# Redesigning a minibinder for Prevotellaceae TonB

Our target is the energy transducer TonB from Prevotellaceae: MRTITTTSSQGKSLDEVEVISKDAIAPKFMGNQDFGAFLMWIGNHLEYPSGHENEDARVVVAFTISNEGTITDIQILQEPSNPQFGQQVVKLLKQCPRWAPGRLASGKPTDIRYTLPIRFSKTRK

We start from this 69-residue minibinder: EVKPRFTFDLEAWKEFFSESFLDFAKSKTGNEEEEEEEEEDYRKIFEKQMEEFKEAIEEFDKEEEEEEE

Predicted complex (target, then binder):
């Protein structure tokens, strides 16, 4: 009876899905913490460039969590003309604690790329 | 005194991450039939990253409200 309207594809009749298999796993900040903990870590440690605390800026950074859990290949995708904002982001990411690496369903560790837009702002969201 | 704030832009994330993911996935798997299972794994990780990012932004925004005087 469990095959009625409940097991069809997700967009069509119902959203009931049962998956009983090995799953690929995204990287975990500090081994076992969620992405929100990572954002909190950033918010607690990122510093405004000295002398520019009244400026708004957006930095989009891409980085890889390596198959060993370290941040590598840090790349600034977008930054303001003042490079100091991007420099603060790169400096911070180089200090990031080790992650548990992402894993394929087979259990094999793999590199995983993240992109993170960070806005330096004085205004409320 | 004005305190510096950091926010995370979900719409910008969607824009940049989609392009970065496509390039990354191609570098890891290619288009061979034998590699379809790994491509599926990377797609699942991508979907998990999207979910985690959305949830984290919502929680981070809630934490910011609680810290304001």
């Amino acid at each position: 009876m469990r095959t009625i309207t409940t097991t069809s594809s997700q967009g069509k009749s119902l959203d009931e899905v049962e998956v009983i298999s090995k799953d690929a796993i995204a990287p975990k900040f500090m081994g076992n913490q969620d992405f929100g903990a990572f954002l909190m870590w950033i918010g607690n440690h990122l510093e405004y460039p000295s002398g520019h605390e009244n400026e708004d800026a957006r930095v989009v950074v891409a980085f890889t969590i390596s198959n060993e859990g370290t941040i590598t290949d840090i790349q600034i995708l977008q930054e303001p003309s003042n490079p100091q904002f991007g420099q603060q982001v790169v400096k911070l990411l180089k200090q990031c604690p080790r992650w548990a690496p992402g894993r394929l369903a087979s259990g094999k560790p793999t590199d995983i790329r993240y992109t993170l837009p960070i806005r330096f702002s004085k205004t409320r969201k | 005194e004005v305190k510096p704030r950091f926010t995370f832009d979900l719409e910008a994330w969607k824009e940049f991450f989609s392009e970065s993911f496509l390039d990354f996935a191609k570098s890891k798997t290619g288009n061979e039939e034998e590699e379809e299972e790994e491509e599926e794994d990377y797609r699942k990780i991508f979907e998990k990253q999207m979910e985690e990012f959305k949830e984290a932004i919502e929680e981070f925004d809630k934490e910011e409200e609680e810290e304001e005087e």

The site centers on a target strand running from I112 to S121. The binder's short strand pairs with it at R119 and S121, and its first helix lies across T115 and P117. Its second helix runs from the target loops around A24 and L104 toward the helix bearing F35 and L39.

All structures and outcomes here are computed, with effects inferred by comparing predicted interfaces, and nothing is measured. Each variant is built on the incumbent, our best design so far, and compared with it. Mutations are always in the binder.

## F6Y + Y42W

Our model estimates that F6Y + Y42W diminishes binding. Binder Y6 adds hydrogen bonds to the backbone of target L46 and Y48. Binder W42 keeps a hydrogen bond to target T110 but no longer nestles against T110 and I112. The larger ring may fit poorly, though we cannot separate the mutations. The starting design stays.

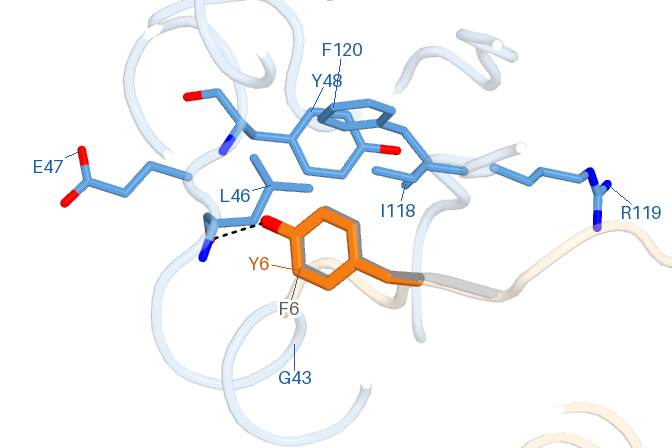
F6Y near target L46, Y48 and F120, with the old side chain gray, the new one orange and target residues blue. Each close-up shows one of several predicted models, with close polar atoms joined by dashes; the text follows the consensus of the predictions, so the two can differ.

## R5Y + F8A + K48P + E52M

R5Y + F8A + K48P + E52M is a probable impairment. The model cannot place this binder reliably, so we have no new contacts to read. Alanine removes the ring that sat among target L39, I42, L116 and I118, and proline may disrupt the binder's second helix. Either could be responsible, and we keep the incumbent.

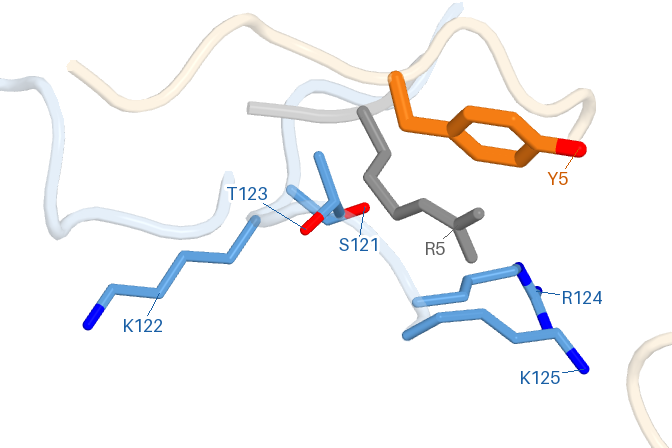
R5Y beside target residues S121 through K125.

## A56G + E63Y

A56G + E63Y is expected to improve binding. Binder E63 has no lasting partner, whereas Y63 rests on target M40 and hydrogen-bonds to N44. Glycine gives up alanine's contact with target F35, but may let the helices approach, since binder E59 now reaches target G36 and M40. Both mutations carry forward.

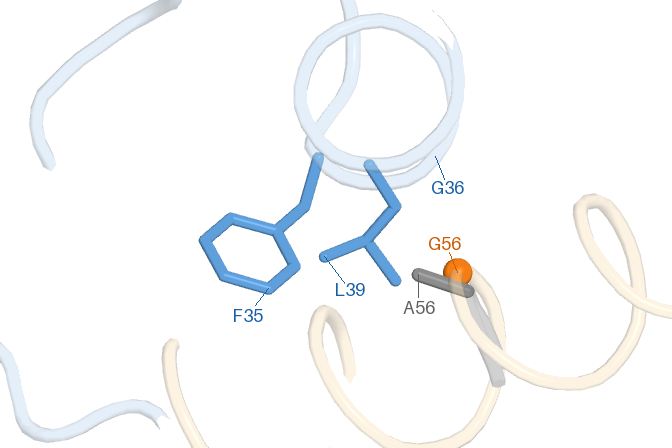
A56G facing target F35, G36 and L39.

## F6I + W13Y + K28L + Y63R

Where F6I + W13Y + K28L + Y63R is made, predicted affinity is roughly preserved. Binder I6 loses target Y48, and Y13 stays on target P117, trading a backbone hydrogen bond to T115 for contact with L116. Binder L28 gives up the salt bridge to target D111, and R63 the hydrogen bond to target N44. Gains elsewhere, such as binder F16 meeting target P117, may compensate. The incumbent stands.

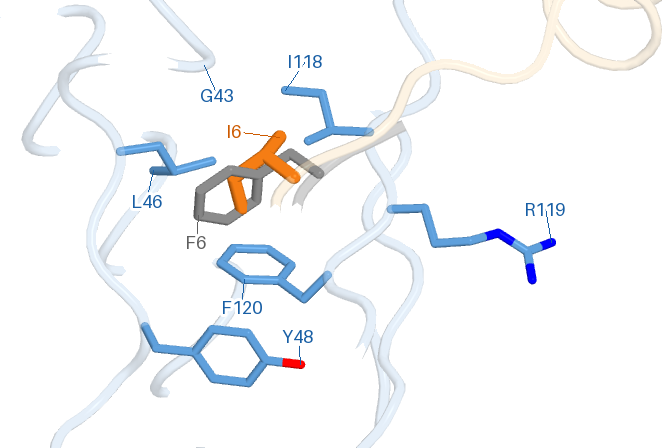
F6I among target G43, L46, Y48 and F120.

## A12Y + F17L + E52K + E68N

Carrying A12Y + F17L + E52K + E68N, the binder is predicted to bind worse than the incumbent. Binder Y12 gains target R58 and Q78, but L17 only grazes target T115, and N68 loses salt bridges to target R124 and K125. Binder K52 pairs with target D34 while approaching the like charge of target K28. The charge changes may outweigh the gains, and we keep none of these.

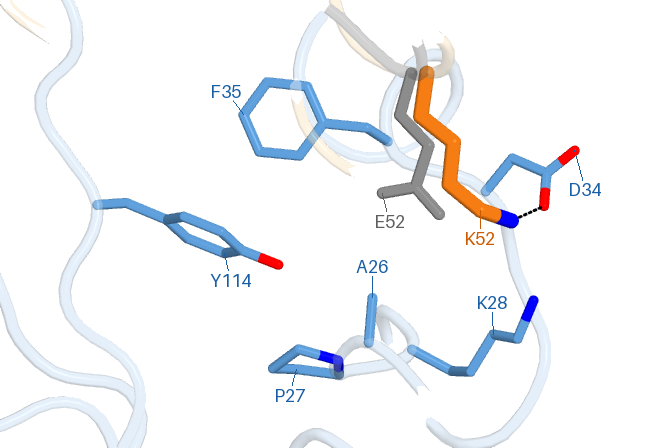
E52K near target K28, D34, F35 and Y114.

## F6I + S20V + K48Q + E59Q

The binder bearing F6I + S20V + K48Q + E59Q is modelled to stick better than the incumbent. Binder Q48 hydrogen-bonds to the backbone of target A24 and A26, where lysine simply lay against I25. Binder Q59 keeps target G36 and M40 without putting a negative charge beside D34. Binder I6 exchanges target Y48 for I118, while V20 gives up a hydrogen bond to target T115. The glutamines offer a plausible explanation, but all four carry forward together.

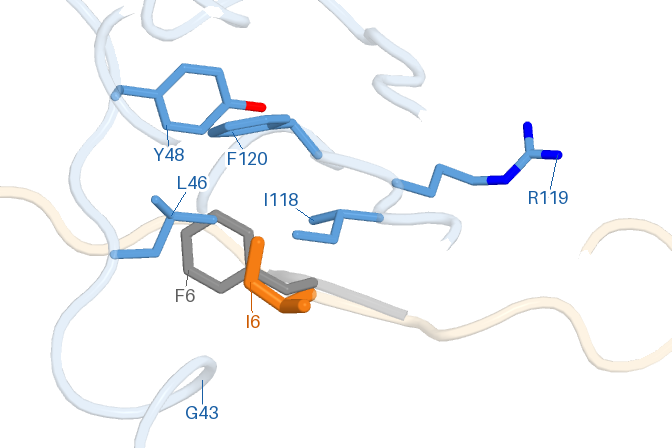
F6I beside target G43, L46, I118 and F120.

## R5Q + F24E

Our model estimates that R5Q + F24E weakens binding. Binder Q5 keeps the strand pairing and removes a like charge near target R124. But binder F24 covers target D111, I112 and R113, and glutamate only brushes R113. Losing that broad aromatic contact is the likelier cost. The incumbent remains.

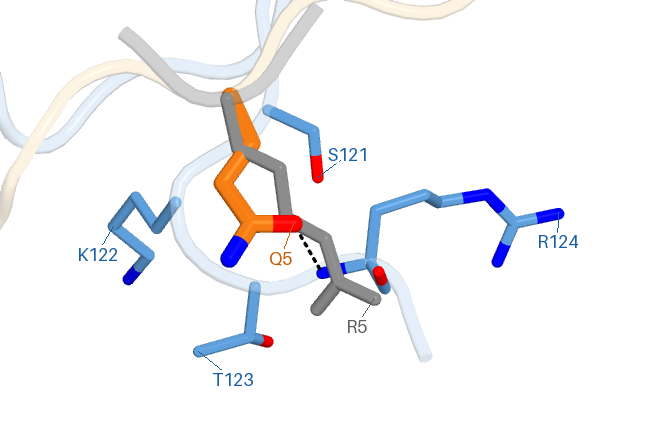
R5Q alongside target S121 through R124.

## R5Y + Q59D

R5Y + Q59D is a probable wash. Binder Y5 keeps the backbone pairing with target S121, reaches T123 and sheds the repulsion with R124. Binder D59 loses target G36 and M40 and brings negative charge back near D34. A gain and a loss may be cancelling, and we adopt neither.

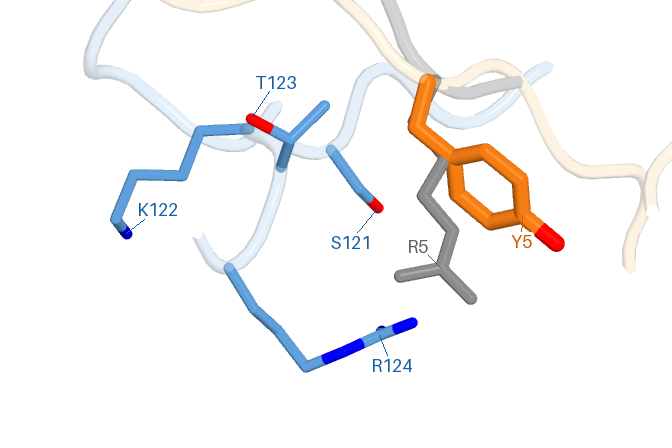
R5Y next to target S121, T123 and R124.

## F17A + F60Y

F17A + F60Y is expected to strengthen binding. Binder Y60 retains target L39 and M40 and extends to G43. Alanine largely gives up target T115, yet binder A12 and V20 gain target R58 and A62, respectively. Perhaps the smaller side chain lets the first helix settle differently. This becomes the incumbent.

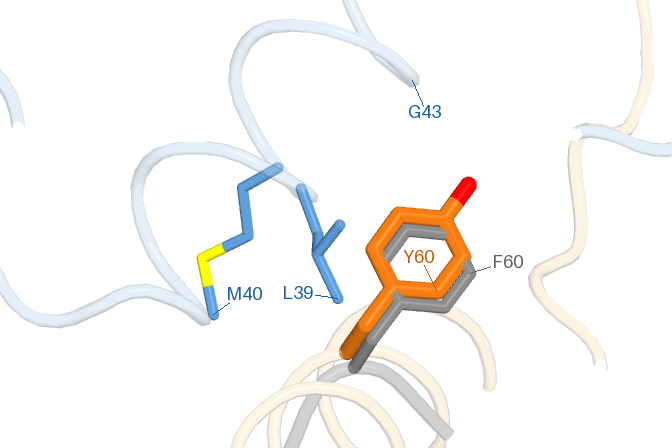
F60Y against target L39, M40 and G43.

## R5Y + W13Y + K28R + E69Q

With R5Y + W13Y + K28R + E69Q, predicted affinity climbs. Binder Y5 spreads over target K122, T123 and R124. Binder R28 keeps lysine's salt bridge to target D111 and adds a hydrogen bond to T110, as its broad guanidinium group allows. Binder Y13 stays on target T115 and P117 without tryptophan's hydrogen bond, and position 69 has no steady partner before or after. The wider contacts at 5 and 28 may explain the gain, and we keep all four.

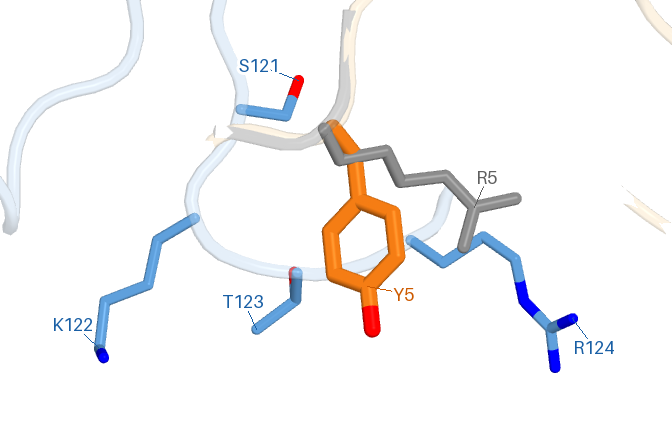
R5Y along target S121, K122, T123 and R124.

## D41M + E52M + G56F + Y63F

Carrying D41M + E52M + G56F + Y63F, the binder is predicted to bind far worse than the incumbent. Binder M41 loses the hydrogen bond to target A105's backbone, M52 the one to target Y114, and F63 all steady contact with target M40 and N44. Binder F56 gains target G36, L39 and M40, but its bulk may push the helices apart. Added hydrophobicity does not seem to replace these polar contacts, so the incumbent stays.

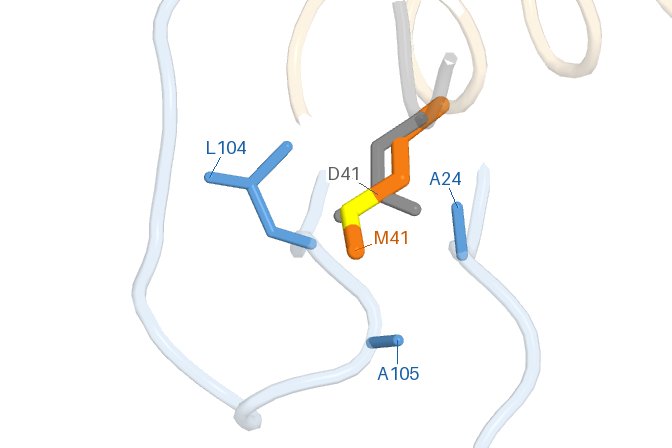
D41M near target A24, L104 and A105.

## F8V + F16Y + D41Y + Y60F

The binder bearing F8V + F16Y + D41Y + Y60F is expected to stick far less well than the incumbent. No trustworthy arrangement emerges, so contacts cannot explain the result. Valine shrinks the hydrophobic anchor at 8, tyrosines add a hydroxyl near target V60 and L77 and replace the aspartate bonded to target A105, and position 60 loses its hydroxyl. We set this variant aside.

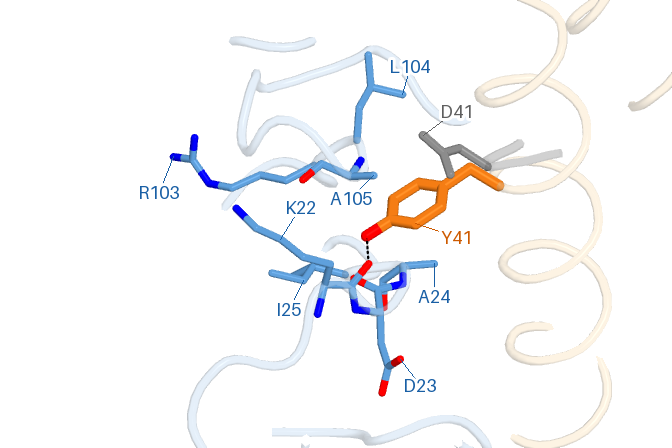
D41Y by target A24, L104 and A105.

## K3G + F16L + E38Y + Y60T

Our model estimates that K3G + F16L + E38Y + Y60T greatly diminishes binding. Binder L16 keeps target V60 but loses L77 and Q78. Binder T60 keeps only target L39, and nearby Y63 lets go of target N44. Position 3 has little contact to lose, and Y38 still meets target L104. The two missing rings are the likely cost, and the incumbent holds.

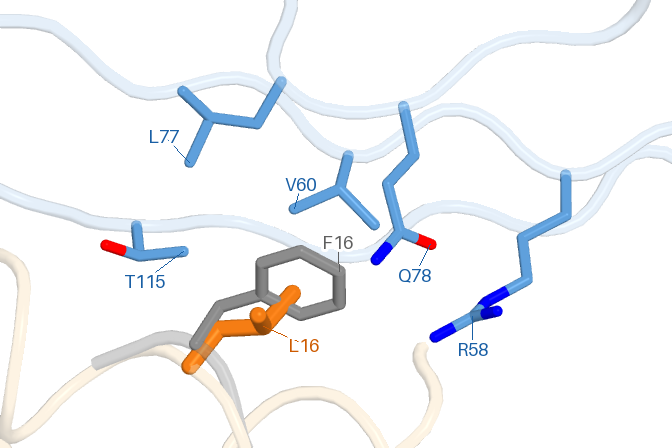
F16L near target V60, L77 and Q78.

## R28K + E52P

R28K + E52P is a probable large impairment. Binder K28 retains the salt bridge to target D111 but loses the hydrogen bond to T110. Binder P52 loses target F35 and Y114. Earlier incumbents had lysine at 28, so I suspect proline more, since it cannot donate a backbone hydrogen bond within the helix. Neither is kept.

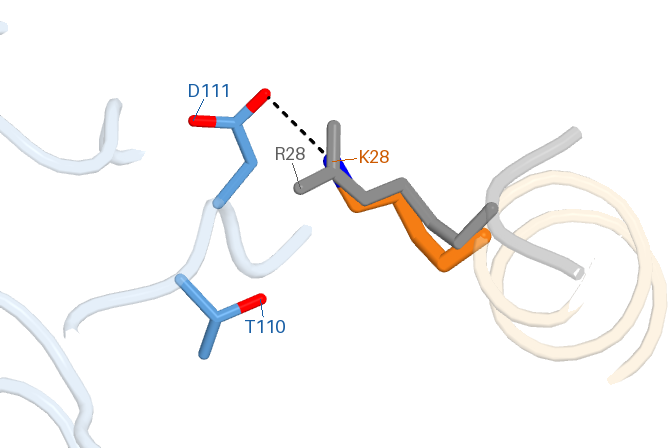
R28K beside target T110 and D111.

## Y5E + E52Q

Y5E + E52Q is expected to weaken binding. Binder E5 keeps the strand pairing but loses the ring's contact with target K122 through R124, and binder E68 loses its salt bridge to R124. Binder Q52 retains target F35 and Y114 and adds a hydrogen bond to P27's backbone. That points toward position 5 as the cost, and the incumbent stays.

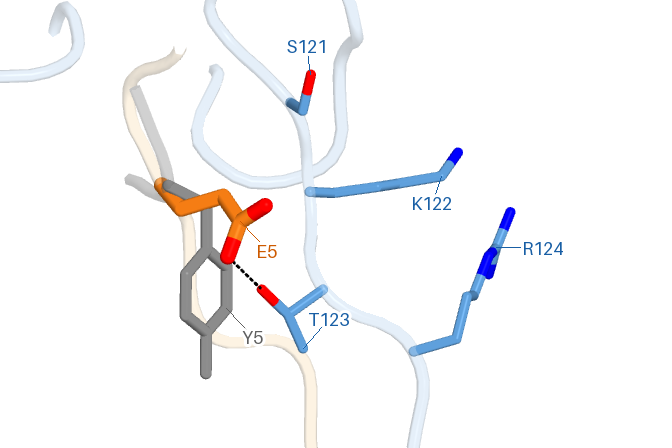
Y5E alongside target S121 through R124.

## E1G + K3G

Where E1G + K3G is made, predicted affinity holds about level. Binder position 1 has no steady partner either way, and position 3 swaps a glancing contact with target Y48 for one with K122. These side chains appear to contribute little, and we keep the incumbent.

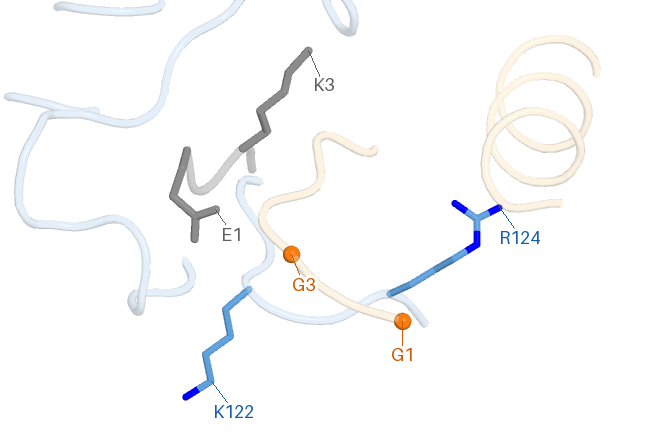
K3G and E1G near target K122 and R124, with the old binder laid onto the new pose.

## D41V + Y42D + I45E + Q59W

Carrying D41V + Y42D + I45E + Q59W, the binder is modelled to bind far worse than the incumbent. Binder V41 and D42 lose their hold on the target loop around L104. Binder E45 gives up target A24 through A26 and scarcely reaches I112, while W59 keeps glutamine's partners. Acids probably suit this largely nonpolar patch poorly, and nothing carries forward.

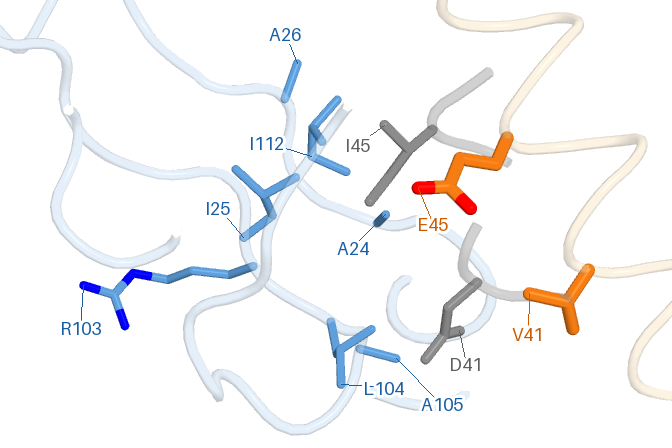
I45E and D41V near target A24, I25, A26, L104, A105 and I112.

## F16H + I45E

The binder bearing F16H + I45E is predicted to stick far less well than the incumbent. The smaller, more polar H16 keeps target V60 but loses L77 and Q78. Binder E45 holds none of isoleucine's contacts, and binder R28 loses its salt bridge to target D111. Both positions seem to need hydrophobic bulk, so the incumbent stands.

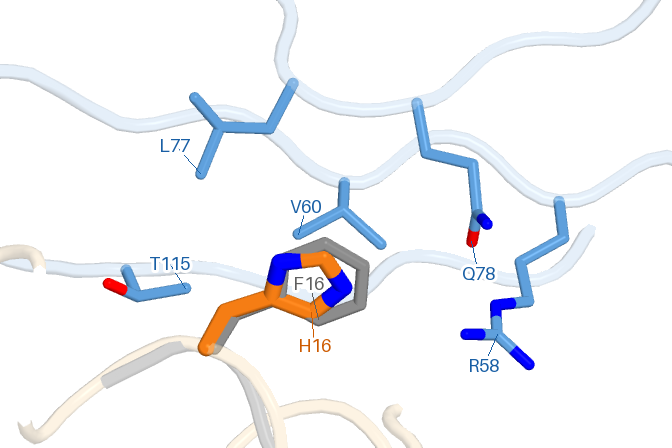
F16H facing target V60, L77 and Q78.

## What this target wants

The best design combines R5Y + F6I + W13Y + F17A + S20V + K28R + K48Q + A56G + E59Q + F60Y + E63Y + E69Q. It is predicted to bind far better than the start, with a confidently modelled interface.

Its sequence is: EVKPYITFDLEAYKEFASEVFLDFAKSRTGNEEEEEEEEEDYRKIFEQQMEEFKEGIEQYDKYEEEEEQ

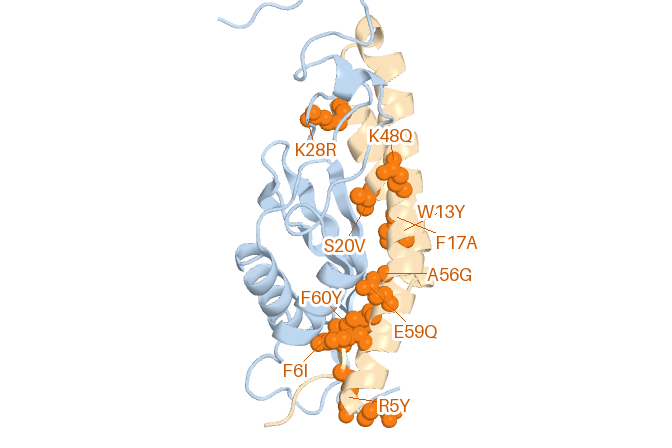
The final complex, with the target pale blue, the binder pale orange and side chains that differ from the start as orange spheres.

Because mutations came in groups, each position's role is an inference. The predictions favor a binder strand paired with target R119 and S121, with tyrosine at binder position 5. They favor hydrophobic anchors: binder F8 between the target's helix and strand, F16 on target V60 and L77, F24 across target D111 through R113, and Y42 and I45 around target I112.

Along the target's helix, they favor glycine at binder position 56, neutral glutamine at 59, and tyrosines at 60 and 63. Around the anchors, they favor well-placed hydrogen bonds: binder R28 to target T110, binder D41 and Q48 to the target's loop backbones, and binder position 52 to target Y114.

The predictions argue against shrinking the aromatic anchors, putting acids at binder positions 24, 42 or 45, trading hydrogen-bonding side chains for hydrophobic bulk, and placing proline within the second helix.